Scientist: This site on a MarR family winged helix-turn-helix regulator from Sporosarcina mixes greasy helical patches with acids and lysines. How can an 82-residue minibinder cover the former while accommodating the charges?

Target: MSNNSTKNVLDLMRVHYTALRSLAEQLWGDEKDIPITISEWYILSSIQDGNDTITKICSKYDMSRQAAHKFIKGLEGKGIVSSTLSTERKGKKVISLTELGIDCYTETVVLKNKIDLQISERLGKDNFQRLIDLLDREWI

Starting binder: MSEELRRLYERAFRTLERMERGEITPETMEELRDTLRKLALRDRRLIDLLVGVGFMEDAEPERAQEIVSQIREVLSASEALQ

A model of the two together, with the target as the first chain:
């Protein structure tokens, strides 16, 4: 006697995240020659949101300083971000988006919207909105 | 406001006028993107306007005109603060 699988949130979220990450990387590759990873997308978003120092980025994403430095150096090497000393903030090293960085960040937002539209088309607009509302609530 | 900043706003508005008259093409979209990029380096809040241009690429003509109108509104308010 076999059991039908019981679906649970943990397993479903893993499946969908894996599929969405793959779709995001595919769409990025279709639009840009410069590879950036999903982790780097979130670093760009963090900088745009005002988390523009290593300390702030580490706090936002609960990552080590070593990991944050690695991502930032990679992005600098690609010309996507730059570091400067801020006279307004007592010479703190501030990370900012370059002109290329603005293009990259903008594309990440456009692609997230394209993904939402694809999901909405498949599930229906009302179901998609319900899904977003439920995901946006506090669960734990 | 610097002369270069003033020229960037003027260029953006000229491109928007063409788009409002119906000239929403790859060429006008890229021209607007280039100008908005330079403005956004000075004011990161204007990055949302670049996102708007990105949404125009796949939009129906009526929706694209709505986005153009929204871009003009935000850009006009931004210029007034300079």
């Amino acid at each position: 006697m076999s059991n039908n699988s019981t679906k649970n949130v943990l397993d479903l979220m893993r499946v969908h995240y894996t599929a969405l990450r793959s779709l995001a990387e595919q769409l990025w590759g279709d639009e840009k020659d410069i590879p950036i990873t999903i982790s780097e997308w979130y670093i760009l978003s963090s900088i745009q949101d005002g988390n523009d120092t290593i300390t702030k980025i580490c706090s936002k994403y609960d990552m080590s300083r070593q990991a944050a430095h690695k991502f930032i150096k990679g992005l600098e090497g690609k010309g996507i971000v730059s570091s400067t000393l801020s006279t307004e903030r007592k010479g703190k090293k501030v990370i900012s988006l370059t002109e290329l960085g603005i293009d990259c960040y903008t594309e990440t937002v456009v692609l997230k919207n394209k993904i939402d539209l694809q999901i909405s088309e498949r599930l229906g607009k009302d179901n998609f909105q319900r899904l977003i509302d439920l995901l946006d609530r506090e669960w734990i | 406001m610097s002369e270069e900043l003033r020229r960037l706003y003027e260029r953006a508005f000229r491109t928007l006028e063409r788009m409002e008259r119906g000239e929403i093409t790859p060429e006008t979209m890229e021209e607007l993107r280039d100008t908005l990029r330079k403005l956004a380096l000075r004011d990161r809040r204007l990055i949302d306007l670049l996102v708007g241009v990105g949404f125009m690429e796949d939009a129906e003509p009526e929706r694209a005109q709505e986005i153009v109108s929204q871009i003009r509104e935000v850009l006009s308010a931004s210029e007034a603060l300079q």

Colleague: The binder begins with its second and third helices against the target helix running from Glu99 to Leu117. All structures and binding effects here are computed, not measured.

Scientist: Would p.Leu49Ala + p.Phe55Leu be considered affinity-maturing?

Colleague: Yes, predicted affinity improves, and this becomes the baseline. Binder Leu55 meets target Val110 and Asn113 as phenylalanine did, perhaps fitting more easily. Position 49 has no steady contact either way, though its contribution cannot be separated.

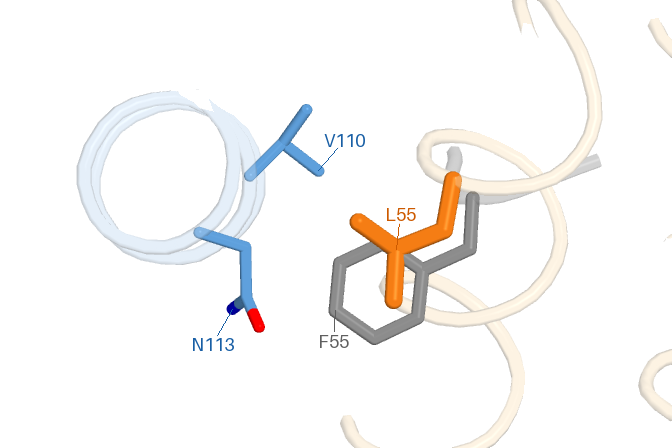
Binder p.Phe55Leu beside target Val110 and Asn113, with the old side chain gray, the new orange and target residues blue. In every panel, a dashed line is a polar contact in that particular model; some don't hold up in repeat predictions, and the text doesn't count them.

Scientist: Characterise the binding outcome of p.Leu41Arg + p.Val51Ile.

Colleague: Modelled binding is impaired. Binder residue 41 leaves target Ile102 for Glu99, without forming a salt bridge, while Ile51 keeps valine's partners, target Thr106 and Val109. Reduced hydrophobic cover may contribute.

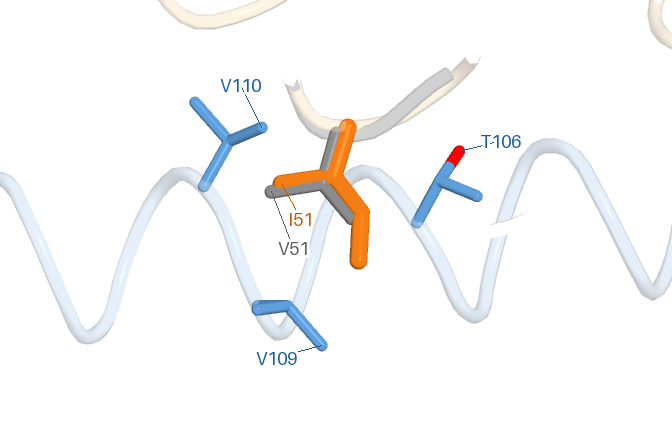
Binder p.Val51Ile near target Thr106, Val109 and Val110.

Scientist: Is the p.Leu41Ile + p.Val51Ala variant worse than the baseline?

Colleague: No, it is predicted to be about equivalent, so the baseline stays. Binder Ile41 also shifts from target Ile102 to Glu99, and Ala51 still reaches Thr106 and Val109. A new hydrogen bond from binder Asp48 to target Tyr105 may compensate.

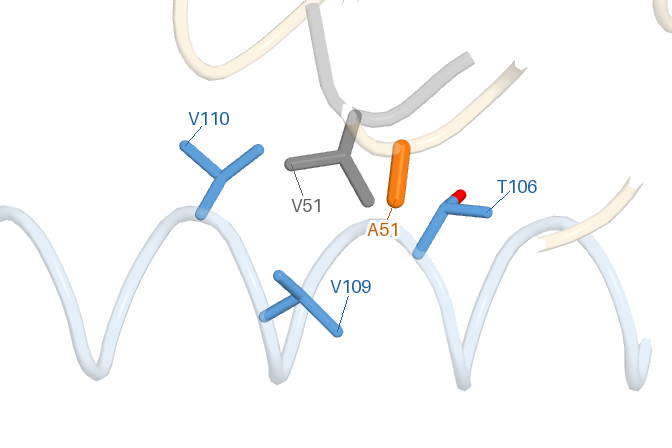
Binder p.Val51Ala near target Thr106, Val109 and Val110.

Scientist: Does p.Ala40Val + p.Arg44Lys + p.Leu55Ala mature affinity?

Colleague: No, predicted affinity falls sharply, and no reliable complex emerges. Binder Arg44 had hydrogen-bonded to the backbone of target Ile47 and Gln48, which lysine may not reproduce. Valine also adds bulk where alanine met target Ile102, and Ala55 offers Val110 less surface.

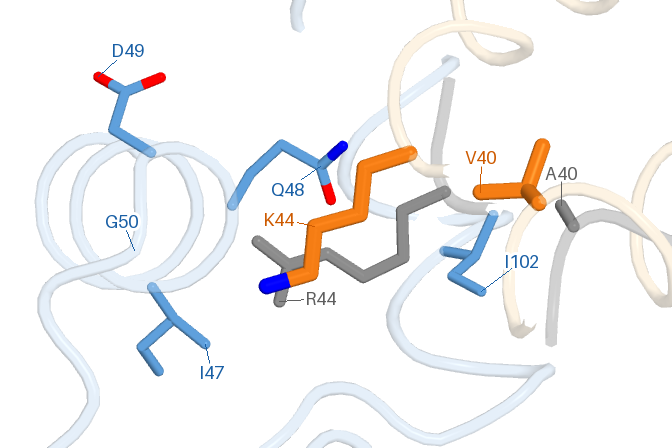
Binder p.Arg44Lys and p.Ala40Val around target Ile47, Gln48 and Ile102.

Scientist: What is the outcome of p.Arg44Phe + p.Asp58Glu?

Colleague: Computed binding is severely impaired, with no trustworthy placement. Phenylalanine's ring cannot donate arginine's hydrogen bonds. That seems likelier to matter than lengthening the acid that paired with target Lys114.

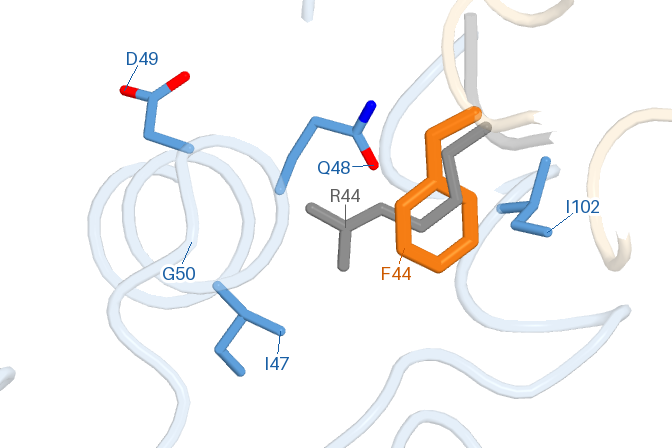
Binder p.Arg44Phe near target Ile47 and Gln48.

Scientist: Is p.Arg37Lys + p.Ala40Met a step down?

Colleague: Yes, a large one in the predictions. Binder Lys37 retains the salt bridge to target Asp103, and Met40 still touches Ile102. However, binder Ile47 loses target Ile102 and binder Leu55 loses Val110, suggesting that the helices sit differently.

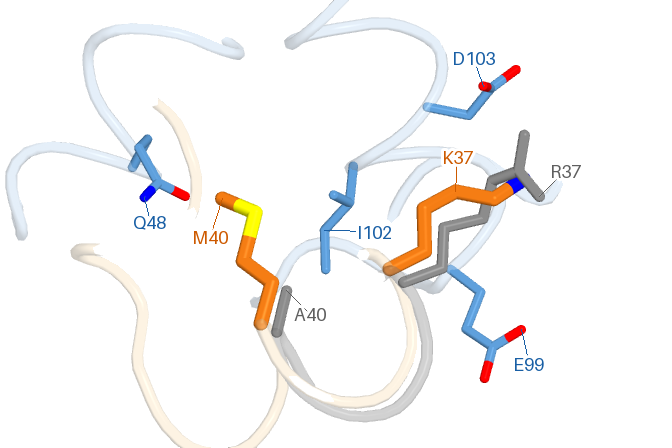
Binder p.Arg37Lys and p.Ala40Met by target Glu99, Ile102 and Asp103.

Scientist: Would p.Lys38Val + p.Ile47Leu count as maturation?

Colleague: No, modelled affinity erodes. Binder residue 38 only grazes target Glu99 in either form. Leu47 adds target Gln48 and Thr106 to Ile102 and Tyr105, but binder Arg44 loses its backbone's hydrogen bond to Gln48. Wider contact need not mean better fit.

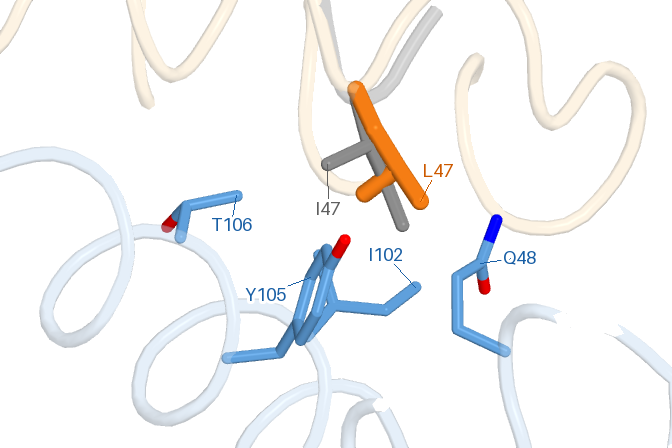
Binder p.Ile47Leu among target Gln48, Ile102, Tyr105 and Thr106.

Scientist: How would you characterise p.Arg37Ile + p.Leu41Ile + p.Leu50Val?

Colleague: Predicted binding improves greatly, and all three replacements enter the baseline. Binder Ile37 gives up the salt bridge to target Asp103 but now covers Ile102, while binder Arg33 takes over the pairing. Ile41 extends from target Ile102 to Thr98 and Glu99, and Val50 settles on Thr106, which leucine only brushed. Binder Asp34 also no longer crowds the like-charged Glu99. The branched side chains plausibly work together, since Ile41 brought no gain alongside Ala51.

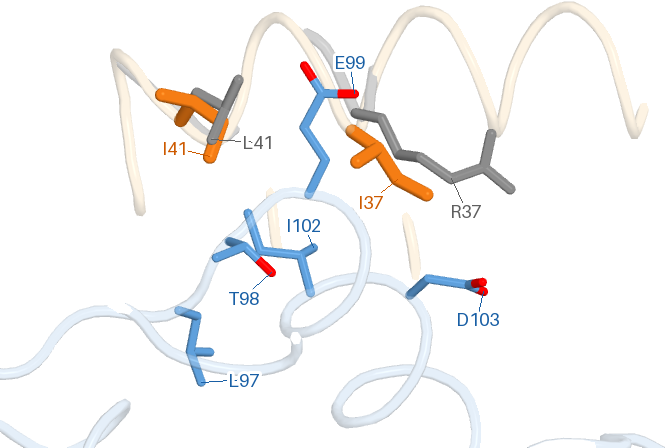
Binder p.Leu41Ile and p.Arg37Ile against target Thr98, Glu99, Ile102 and Asp103.

Scientist: Does p.Glu57Ala + p.Asp58Leu bind worse?

Colleague: No, it is predicted to bind better and becomes the baseline. Binder residue 58 trades its salt bridge with target Lys114 for packing against Asn113, Lys114 and Leu117. An exposed ion pair may be worth less than covering leucine and lysine's hydrocarbon stem. Position 57 makes no lasting contact, and binder Arg44 switches its hydrogen bond from the backbone of target Gln48 to that of Leu97.

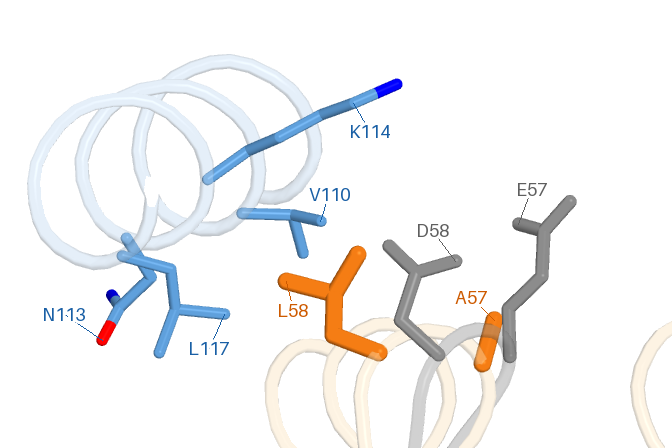
Binder p.Asp58Leu and p.Glu57Ala near target Asn113, Lys114 and Leu117.

Scientist: Is p.Arg33Ile + p.Arg44Gln + p.Val51Pro affinity-maturing?

Colleague: No, computed affinity drops steeply, and the docking is uncertain. Isoleucine cannot supply binder Arg33's bonds to target Asp103 and Thr106, glutamine may fall short of Leu97, and proline probably distorts the binder's third helix.

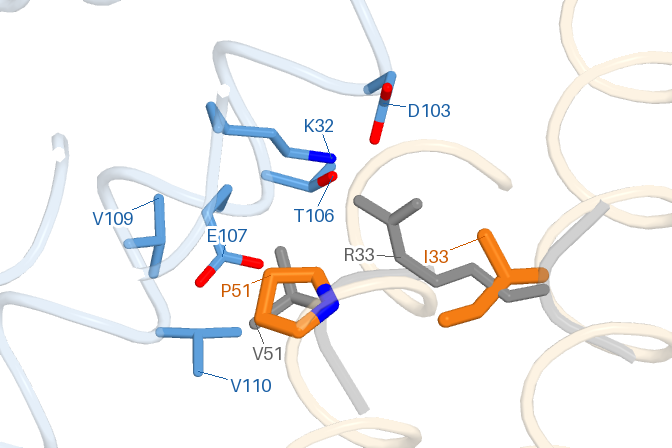
Binder p.Arg33Ile and p.Val51Pro, overlaid on the baseline pose, near target Asp103, Thr106 and Val109.

Scientist: Describe the outcome of p.Arg44Tyr + p.Val50Gly + p.Leu58Gln.

Colleague: Predicted binding is heavily impaired, without a credible pose. The variant removes the arginine bonded to target Leu97, strips the side chain covering Thr106 and puts a polar group by Leu117. Any of these could be responsible.

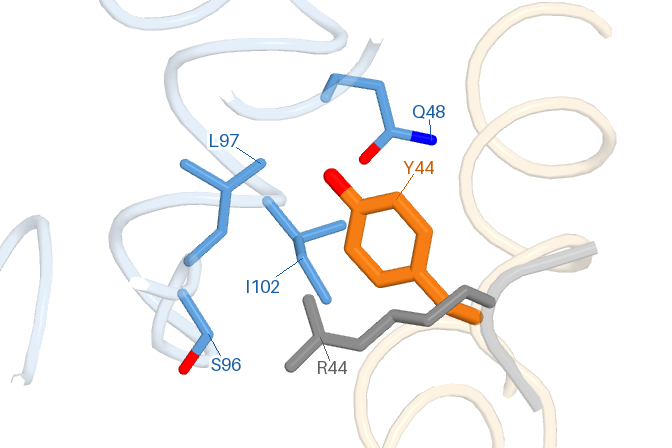
Binder p.Arg44Tyr, overlaid on the baseline pose, near target Gln48, Leu97 and Ile102.

Scientist: Is p.Ile37Leu + p.Leu55Phe worse than the baseline?

Colleague: Yes, much worse in the modelling. Binder Leu37 loses target Glu99, and binder Ile41 loses Thr98 and Ile102, although Phe55 adds target Val109. Branching at 37 may matter, and the ring at 55 may push the binder aside.

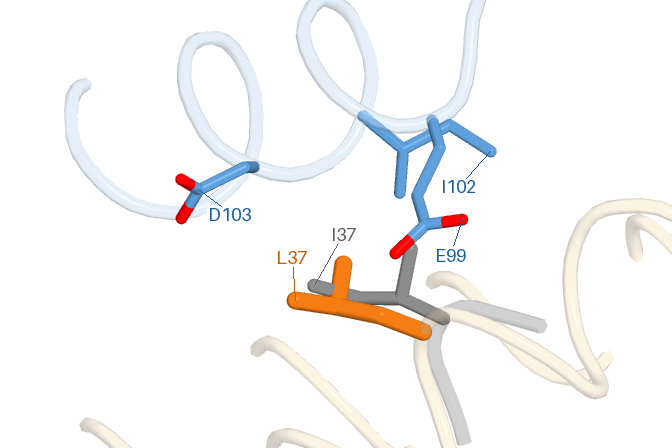
Binder p.Ile37Leu beside target Glu99, Ile102 and Asp103.

Scientist: Would p.Arg33Phe + p.Val50Phe + p.Gly54Arg mature affinity?

Colleague: No, predicted affinity erodes badly. Where glycine skimmed target Val110, binder Arg54 forms salt bridges with Asp103 and Glu107, and Phe50 adds Ile102. But Phe33 has no stable partner, and binder Ile41 loses target Thr98 and Ile102. The new ion pairs apparently cannot compensate.

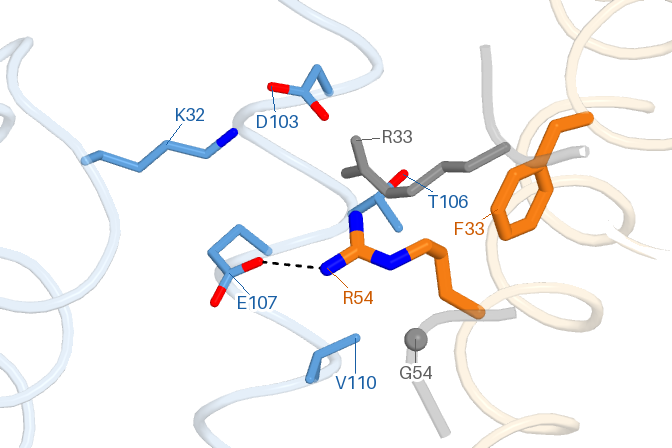
Binder p.Gly54Arg and p.Arg33Phe around target Asp103, Glu107 and Val110.

Scientist: And the binding outcome of p.Ala40Gly + p.Val51Ala?

Colleague: Modelled binding is greatly impaired, leaving no dependable arrangement. Binder Ala40 hardly touched target Ile102, but glycine can destabilise a helix. Ala51 offers less to target Thr106 and Val109, yet was tolerated earlier, so the glycine or the changed surroundings may explain this.

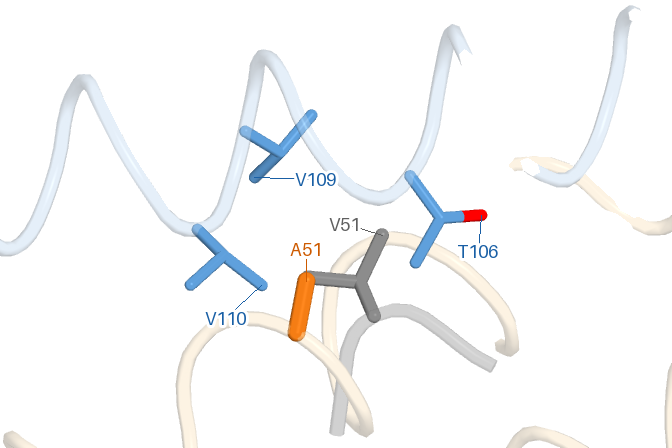
Binder p.Val51Ala facing target Thr106, Val109 and Val110.

Scientist: Does p.Ile41Met + p.Gly54Asp fare worse?

Colleague: Yes, far worse by prediction, with the complex unresolved. Flexible methionine may lose isoleucine's fit against target Thr98, Glu99 and Ile102. Aspartate brings charge beside target Val110, near an already acidic surface.

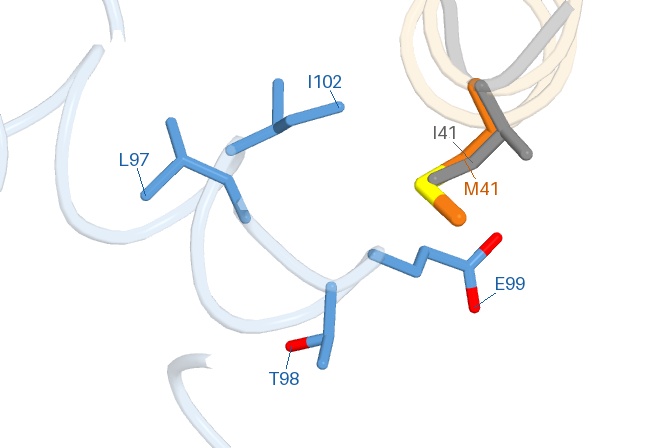
Binder p.Ile41Met near target Thr98, Glu99 and Ile102.

Scientist: Does p.Arg33Phe + p.Leu58Ala count as affinity-maturing?

Colleague: No, computed affinity declines sharply. Binder Phe33 rests on target Asp103 without arginine's salt bridge or hydrogen bonds, and Ala58 no longer holds the patch around target Leu117. Both ends of the interface seem to loosen.

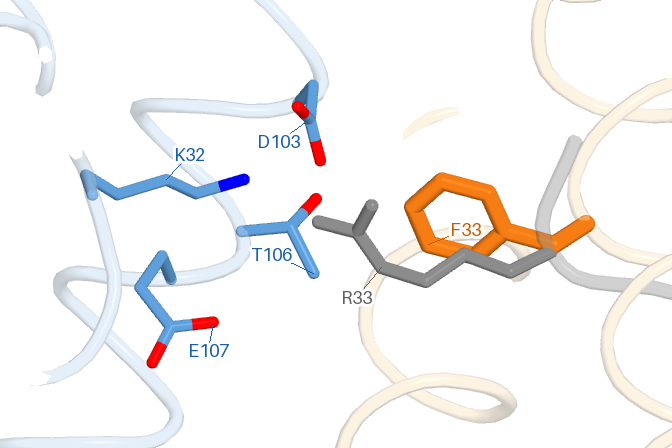
Binder p.Arg33Phe near target Lys32, Asp103 and Thr106.

Scientist: Characterise p.Lys38Ala + p.Gly52Ala + p.Leu58Thr.

Colleague: Predicted binding is impaired. Binder positions 38 and 52 have little or no contact before or after. Thr58 keeps target Leu117 but loses Asn113 and Lys114, probably because it is too short.

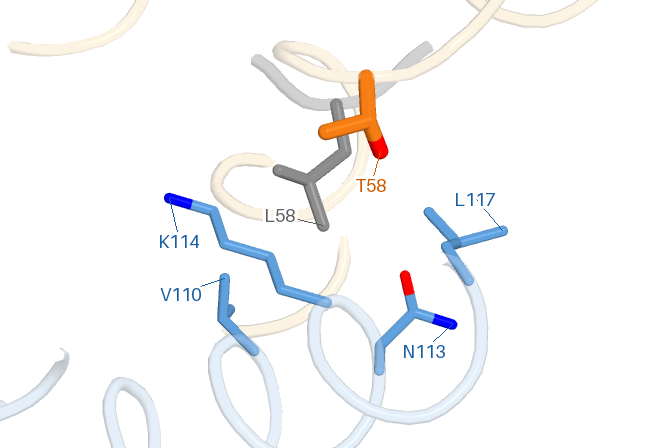
Binder p.Leu58Thr near target Asn113, Lys114 and Leu117.

Scientist: Which design comes out best overall?

Colleague: The one carrying p.Arg37Ile + p.Leu41Ile + p.Leu49Ala + p.Leu50Val + p.Phe55Leu + p.Glu57Ala + p.Asp58Leu. Its interface is modelled with confidence, and it is predicted to bind far better than the start.

Final binder: MSEELRRLYERAFRTLERMERGEITPETMEELRDTLIKLAIRDRRLIDAVVGVGLMALAEPERAQEIVSQIREVLSASEALQ

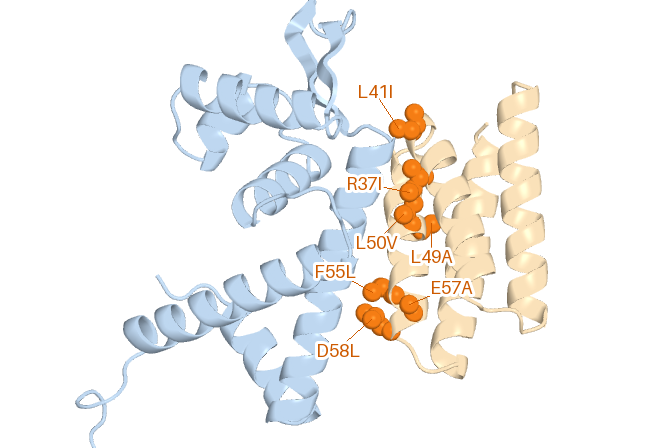
The final complex, with the target pale blue, the binder pale orange and side chains differing from the start as orange spheres.

Scientist: What does this target want from a binder?

Colleague: The predictions favor a closely fitted aliphatic strip: binder Ile37, Ile41 and Ile47 around target Ile102, Val50 and Val51 over Thr106, Leu55 on Val110, and Leu58 reaching Lys114 and Leu117. They also favor binder Arg33 paired with target Asp103, and binder Arg44 bonded to the target backbone.

They disfavor losing either arginine, aromatic rings at binder positions 50 and 55, short or polar side chains at 58, enlarging Ala40 or Gly54, and introducing glycine or proline into the contact helices. Because the replacements always come in groups, these preferences are inferences from combinations.